# Substitutions in a minibinder against AhpD

The target is alkyl hydroperoxide reductase AhpD.

Target sequence: MPHEDHPTSTVNAVEEHEAKDRVAEIFADIKATKNLDFVPRFWRVIATNPVQLDLVWTTLKTLMHPEAVGRTAKLDAATREMVALAVSATNACPYCINSHTAALRKLGIDEEALGEVMAIAGLFNMTNALASGYQIEPDVRPPH

Starting binder sequence: NDAQRKAMQALIQAARWAIEFARREAEDDGGDSKEFRKLIQRMERTLRELERQFEEMEEEEDQ

Computed backbone of the complex, before any changes:
């Protein structure tokens, strides 16, 4: 059994049974959109600011769940999640890494492909450090 | 703090892109979803409110 006699975040979350009005609508929409039977901790924590919760969720839904809002995105679902995973790995966010890895596994992305995403992210974090550290001026530019 | 400021700036930029993408598709699709237009309008309202909160945060730090 998970032990919860220590804080799991710096603020008290809004639990599902405490949610009212727009927050409750958003929690229900998160579960329906993600096909979950609970609201993940991230959402319960940021619900302490309902304006922030609203904008974060609707932005995420628009970008990462375009079909749910009637959009046809240029990037497919696996590509979107791999972009998100690379960002999460770069910023060393364990919560985010686990969330995007879980989403990618549901999309059928295997362990070898996940390893390639991590290797690519690591490589370019390293080359970014060299380019920044040497203050290299660009000499390859996108075409018009 | 700096982390919160960066997160707010990133959210504002991402929301602006999401609204633009959604707005273009609503126009191309002929606007057949009332729920889609309501989503866009809500995002615009909450974006403006969040931008106001961000500006207040910056002004307090300049004091």
């Amino acid at each position: 059994m998970p032990h919860e006699d220590h804080p799991t975040s710096t603020v008290n979350a809004v639990e599902e049974h405490e949610a009212k009005d727009r927050v409750a609508e958003i929690f229900a929409d998160i579960k329906a959109t993600k096909n979950l039977d609970f609201v993940p901790r991230f959402w319960r924590v940021i619900a302490t600011n309902p304006v922030q919760l609203d904008l974060v969720w609707t932005t995420l839904k628009t970008l990462m769940h375009p079909e749910a809002v009637g959009r046809t995105a240029k990037l497919d679902a696996a590509t979107r999640e791999m972009v998100a995973l690379a960002v999460s790995a770069t910023n060393a966010c364990p919560y985010c890494i686990n969330s995007h890895t879980a989403a990618l596994r549901k999309l059928g992305i295997d362990e070898e492909a996940l390893g390639e995403v991590m290797a690519i992210a690591g490589l370019f974090n390293m080359t970014n450090a060299l380019a920044s550290g040497y203050q290299i001026e660009p000499d390859v530019r996108p075409p018009h | 703090n700096d982390a919160q400021r960066k997160a707010m700036q990133a959210l504002i930029q991402a929301a602006r892109w999401a609204i633009e993408f959604a707005r273009r598709e609503a126009e191309d699709d002929g606007g057949d979803s009332k729920e889609f237009r309501k989503l866009i309008q809500r995002m615009e309202r909450t974006l403006r409110e969040l931008e106001r909160q961000f500006e207040e945060m910056e002004e307090e730090e300049d004091q």

Every structure and change in binding described here is computed rather than measured.

## Along the binder's helices

Problem. Binder Gln53, in helix 2, grazes target Asn49 and Val51. How would a Gln53Glu mutant fare against the incumbent, the best design so far, which is initially the starting binder?

Solution. It is predicted to be on par. Glutamate grazes the same residues, so its charge probably matters little. Only improvements are carried forward, so Gln53 stays.

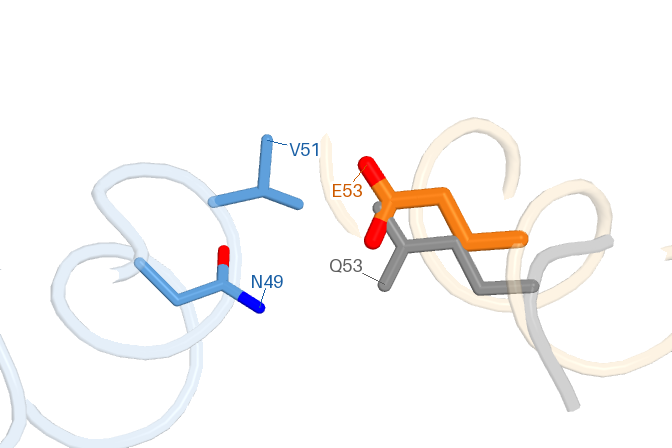
Gln53Glu beside target Asn49 and Val51, with the old side chain gray, the new one orange and target residues blue. Each close-up shows one of several predicted models, with close polar atoms joined by dashes; the text follows the consensus of the predictions, so the two can differ.

Problem. Binder Ala22, in helix 1, scarcely reaches target Thr62 and Arg71. Would Ala22Phe hurt binding?

Solution. No, it is predicted to help greatly, and this mutant becomes the incumbent. The ring rests against target Thr62 and Leu63, while binder Ala18 and Phe21 lose their contacts there and binder Leu11, Phe36 and Leu50 gain packing. Phenylalanine probably fills space that alanine cannot.

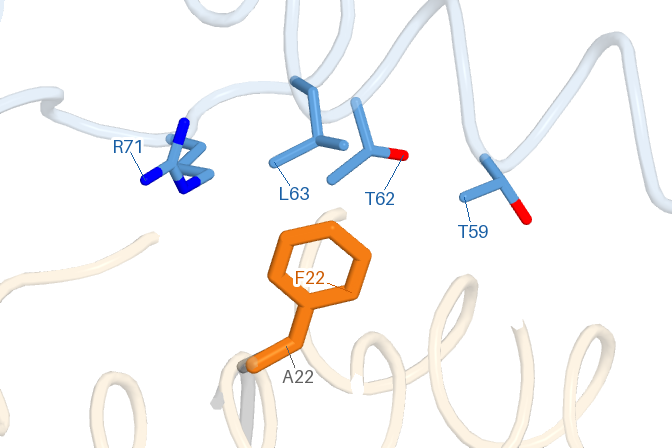
Ala22Phe near target Thr59, Thr62, Leu63 and Arg71, with the old binder laid onto the new pose.

Problem. Binder Gln53 now hydrogen-bonds to target Asn49 and lies against Val51. Does Gln53Trp weaken the interaction?

Solution. Yes, predicted binding falls sharply. No reliable bound arrangement emerges, so the new contacts are unknown. The bulky indole may not fit where glutamine does and glutamate did.

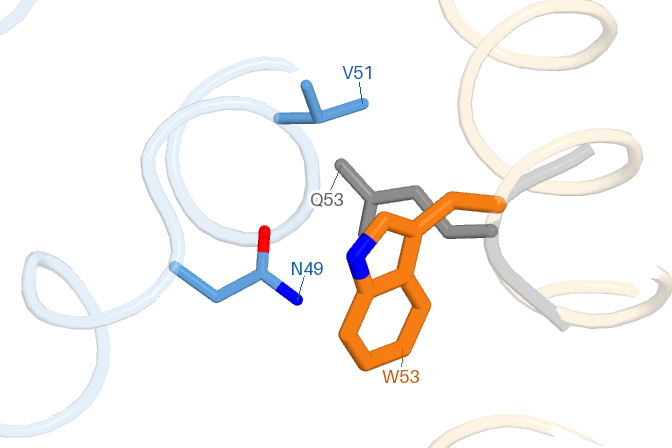
Gln53Trp beside target Asn49 and Val51.

Problem. Binder Glu25, in helix 1, lies against target Arg71 and forms a salt bridge with it. What is the outcome of Glu25Tyr?

Solution. A large reduction in predicted binding. Tyrosine finds no lasting contact with the target, which suggests that pairing a negative charge with this arginine matters.

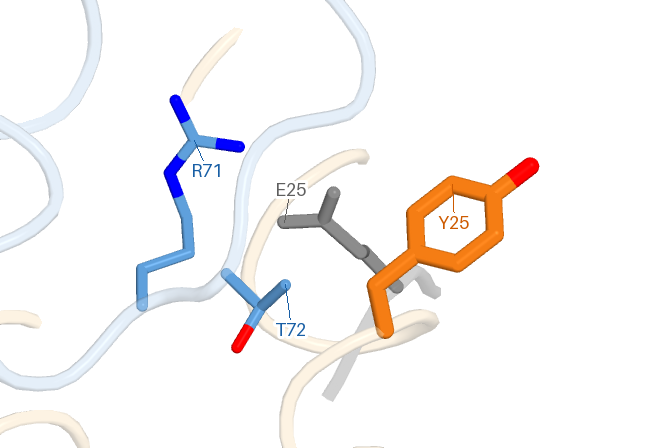
Glu25Tyr near target Arg71 and Thr72.

Problem. Binder Glu35, in helix 2, has no consistent target contact. Does Glu35Phe make a weaker binder?

Solution. Yes, a much weaker one in the prediction. The ring settles against target Val69, a contact that does not explain the loss. Added hydrophobic contact is no guarantee of improvement.

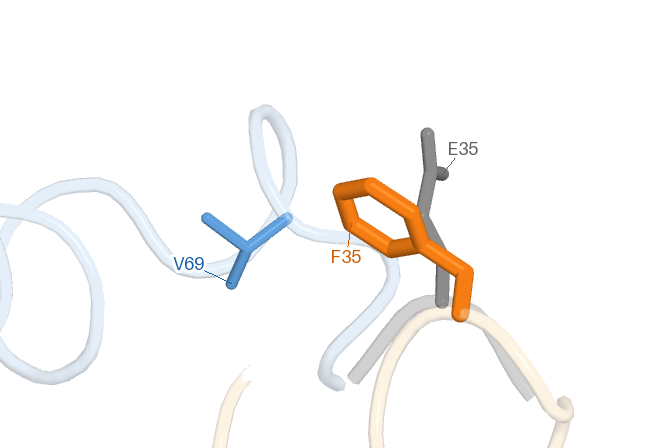
Glu35Phe beside target Val69.

Problem. Binder Met43, in helix 2, nestles against target Thr58 and Thr59. Does Met43His hold the target more firmly?

Solution. No, the modelled hold is less firm. Histidine keeps both threonines, reaches target Leu55 and hydrogen-bonds to Thr59. That bond may not repay the cost of burying a rigid, polar ring.

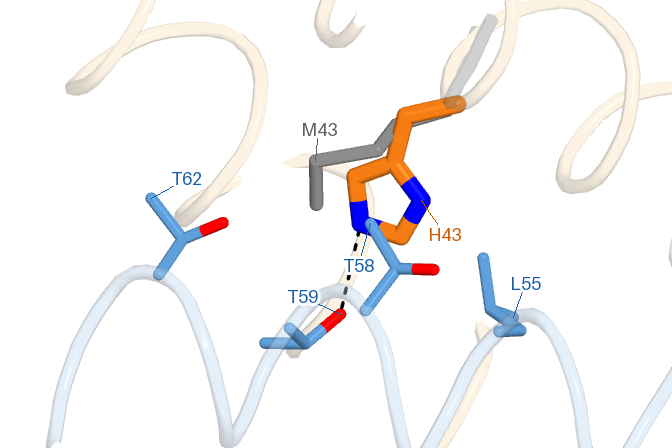
Met43His among target Leu55, Thr58, Thr59 and Thr62.

Problem. Binder Glu49, in helix 2, touches target Val51. Were the binder to carry Glu49Leu, how would it compare with the incumbent?

Solution. It is expected to bind about equally. Leucine touches the same valine, so a greasier side chain apparently adds little here.

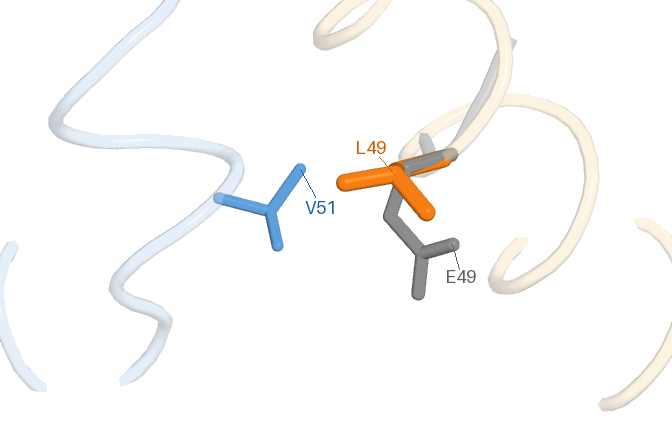
Glu49Leu beside target Val51.

Problem. Binder Ala3, in helix 1, has no steady partner. In helix 2, Leu39 touches target Thr58 and Val69, and Met43 touches target Thr58 and Thr59. Would Ala3Lys, Leu39Ile and Met43Leu together hurt binding?

Solution. No, they are predicted to help, and all three enter the incumbent. Lys3 has no steady partner either, Ile39 keeps only target Val69, and Leu43 keeps both threonines. Binder Glu35 now touches target Val69, binder Phe36 forms a backbone-to-backbone hydrogen bond with that valine, and binder Thr46 reaches target Val51. The helix may sit better, but no single substitution can take the credit.

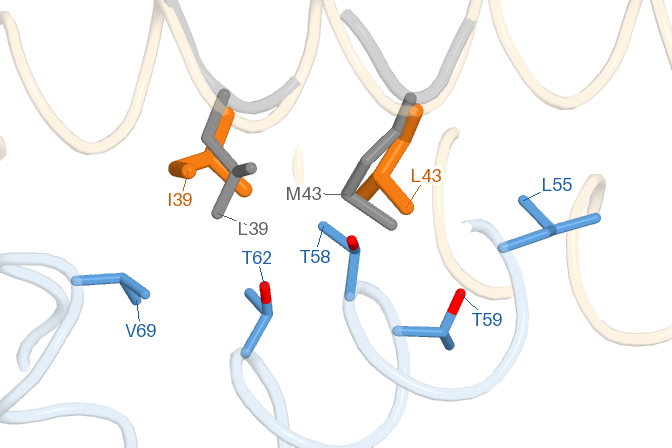
Met43Leu and Leu39Ile near target Leu55, Thr58, Thr59, Thr62 and Val69.

## Helix 2 and its surroundings

Problem. Binder Glu61, at the end of helix 2, has no regular target contact. Does Glu61Ala weaken the interaction?

Solution. No, the computed interaction is essentially unaffected. Alanine makes no regular contact either, consistent with a position outside the interface.

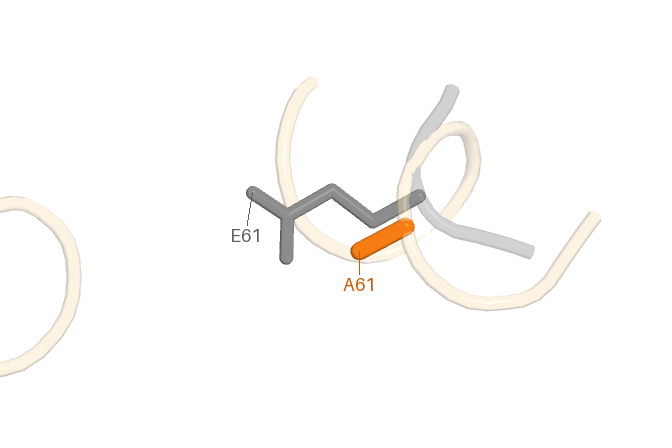
Glu61Ala, with no target residue close enough to draw.

Problem. Binder Thr46, in helix 2, meets target Val51, Asp54 and Leu55. What does Thr46Leu do to binding?

Solution. No meaningful shift is predicted. Leucine keeps target Asp54 and Leu55 but not Val51, and binder Leu47 loses target Leu55. Those losses may offset any benefit from a larger hydrophobic group.

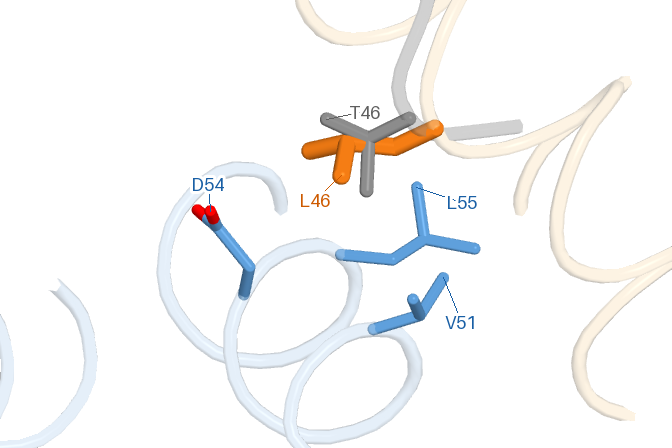
Thr46Leu beside target Val51, Asp54 and Leu55.

Problem. Binder Glu35 now rests on target Val69. Does the charge reversal Glu35Lys make a weaker binder?

Solution. Not weaker, just equivalent in the prediction. Lysine keeps that contact and hydrogen-bonds to the backbone of target Ala68. The sign of the charge seems unimportant here.

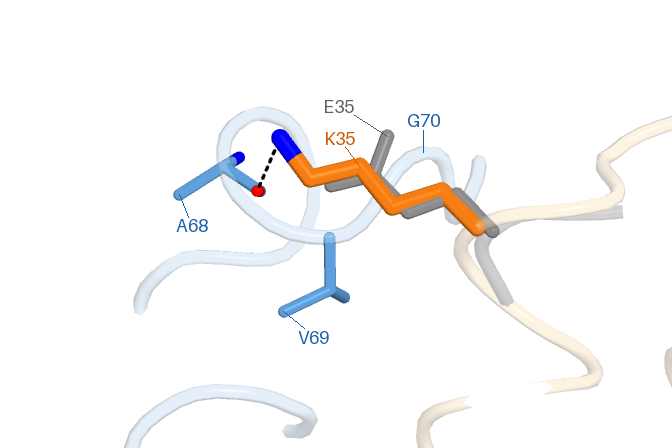
Glu35Lys near target Ala68, Val69 and Gly70.

Problem. With binder Glu35 still against target Val69, does Glu35Gln leave the target more firmly bound?

Solution. No, it is modelled as bound about as firmly. Glutamine keeps the valine contact and hydrogen-bonds to the backbones of target Ala68 and Gly70. Such bonds may merely replace bonds to water.

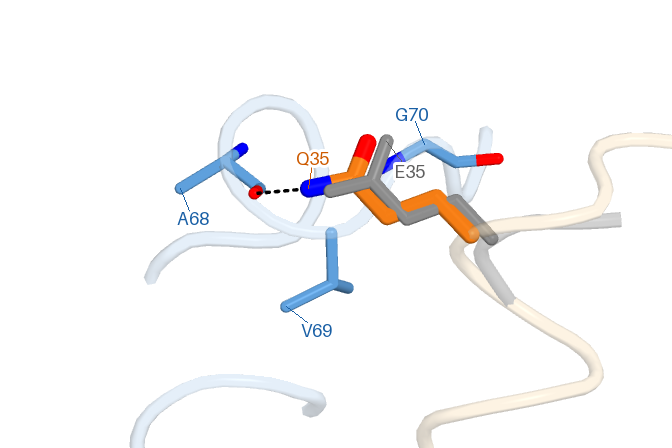
Glu35Gln near target Ala68, Val69 and Gly70.

Problem. Binder Gly31, in the loop between the helices, has no lasting target contact. How would Gly31Ala fare?

Solution. Predicted binding is on par with the incumbent's. Alanine gains no contact, and the loop appears to tolerate its methyl group.

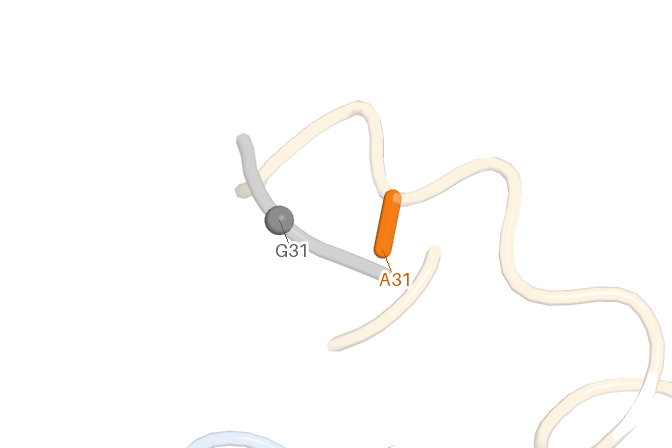
Gly31Ala, with the old binder laid onto the new pose and no target residue near enough to draw.

## Across the helical face and its edges

Problem. Binder Phe22 touches target Thr62, Leu63 and Arg71, binder Glu35 touches target Val69, and binder Leu47, in helix 2, touches target Leu55. Would Phe22Arg, Glu35Trp and Leu47Lys together hurt binding?

Solution. Yes, they are predicted to hurt badly, and the binder cannot be placed with confidence. Putting charges at hydrophobic contacts could be responsible, as could another aromatic ring at position 35, but the effects cannot be separated.

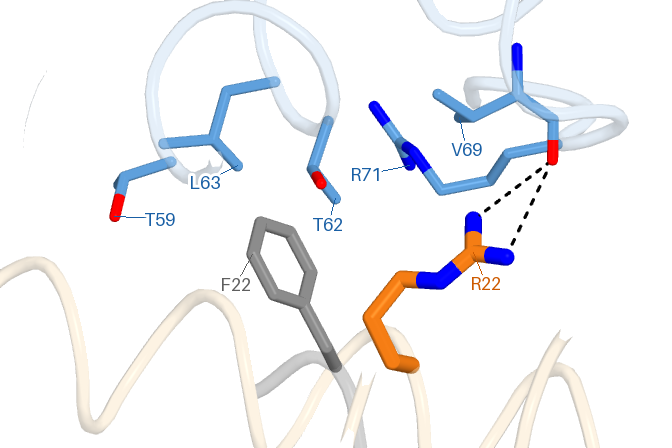
Phe22Arg near target Thr59, Thr62, Leu63, Val69 and Arg71.

Problem. Binder Leu11, in helix 1, contacts target Gln52, Leu55 and Val56. Does Leu11Val weaken the interaction?

Solution. No, the predicted interaction tightens, and Val11 joins the incumbent. Valine touches only target Val56. The smaller side chain might fit more comfortably, but the contacts alone do not explain the gain.

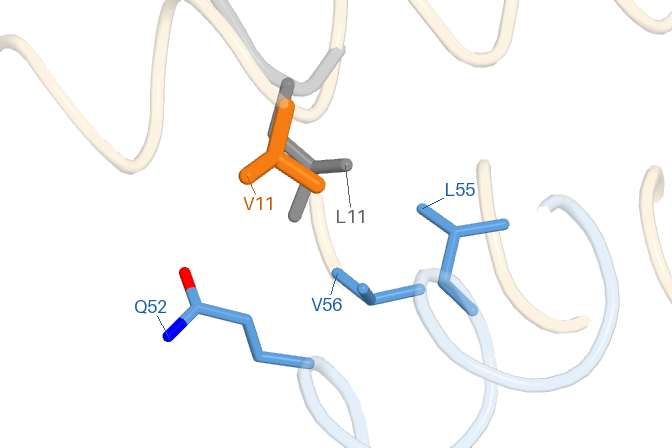
Leu11Val beside target Gln52, Leu55 and Val56.

Problem. Binder Leu50, in helix 2, sits against target Val51, Gln52 and Leu55. What follows from Leu50Val?

Solution. A reduction in computed binding. Valine keeps target Val51 and Leu55 but loses Gln52, suggesting that this position needs leucine's reach.

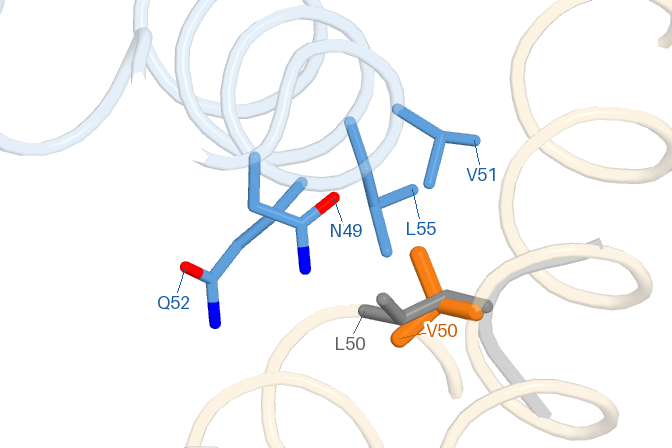
Leu50Val near target Asn49, Val51, Gln52 and Leu55.

Problem. Binder Glu27, in helix 1, has no persistent partner on the target. Is a Glu27Arg mutant a weaker binder?

Solution. No, it is expected to be equivalent. Arginine also finds no partner, which probably explains the indifference to charge.

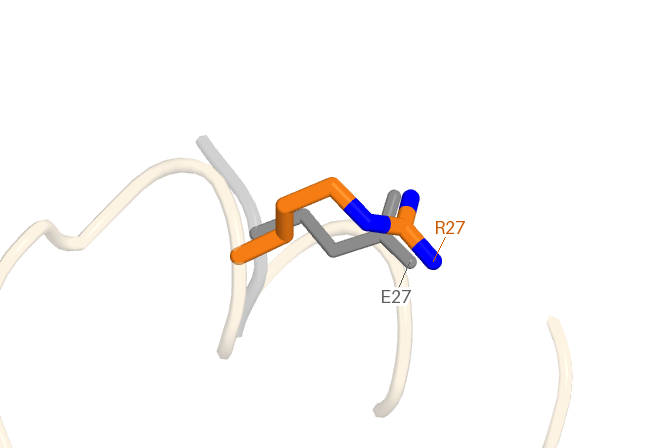
Glu27Arg, with no target residue close enough to draw.

Problem. Binder Gln9, in helix 1, lacks steady target contact, while Glu35 touches target Val69 and binder Leu50 touches target Val51, Gln52 and Leu55. Do Gln9Arg, Glu35Gln and Leu50Val together give a firmer hold?

Solution. No, the predicted hold is looser. Arg9 makes no steady contact, Gln35 keeps target Val69 and bonds to the backbones of Ala68 and Gly70, and binder Val50 again misses target Gln52. Leu50Val is the likeliest cause, since it is unfavorable alone, whereas Glu35Gln alone is neutral.

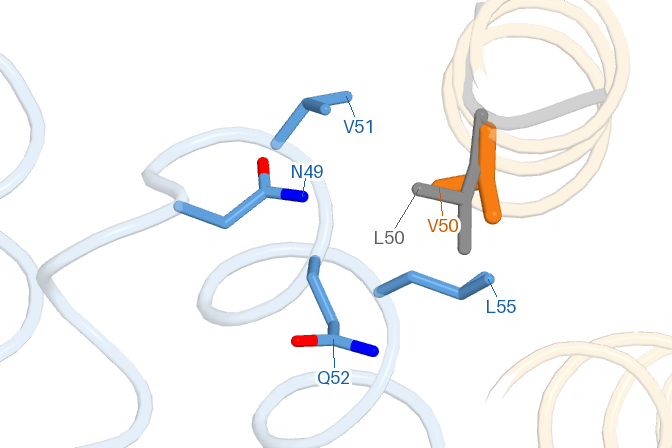
Leu50Val in the combined mutant, near target Asn49, Val51, Gln52 and Leu55.

## The whole interface

The best design carries Ala3Lys, Leu11Val, Ala22Phe, Leu39Ile and Met43Leu. It is predicted to bind far better than the start, with a confidently modelled interface.

Final sequence: NDKQRKAMQAVIQAARWAIEFFRREAEDDGGDSKEFRKIIQRLERTLRELERQFEEMEEEEDQ

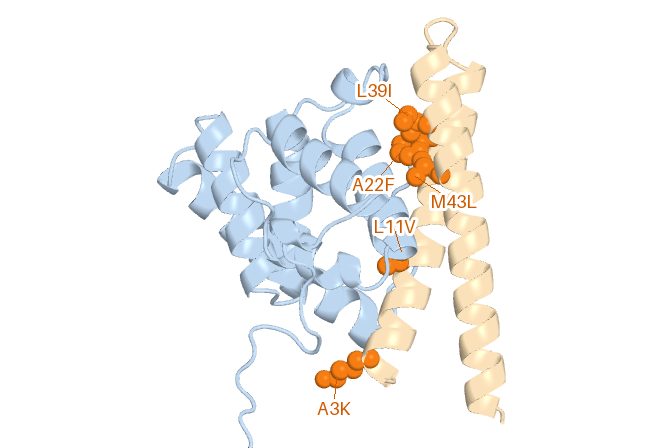
The final complex, with the target pale blue, the binder pale orange and side chains that differ from the start as orange spheres.

The predictions favor a hydrophobic binder face along the target's helical stretch from Val51 to Leu63. It carries phenylalanine at binder position 22 against target Thr62 and Leu63, a compact valine at 11 against target Val56, and a longer leucine at 50 reaching target Gln52. Binder Ile39 and Leu43 are supported only as a set with Lys3. Polar contacts flank this face, with binder Glu25 pairing with target Arg71 and binder Gln53 bonding to target Asn49.

The predictions disfavor tyrosine at binder position 25, phenylalanine at 35, histidine at 43, valine at 50 and tryptophan at 53. They show little benefit from extra hydrogen bonds at 35, leucine at 46 or 49, or single substitutions at positions that do not touch the target.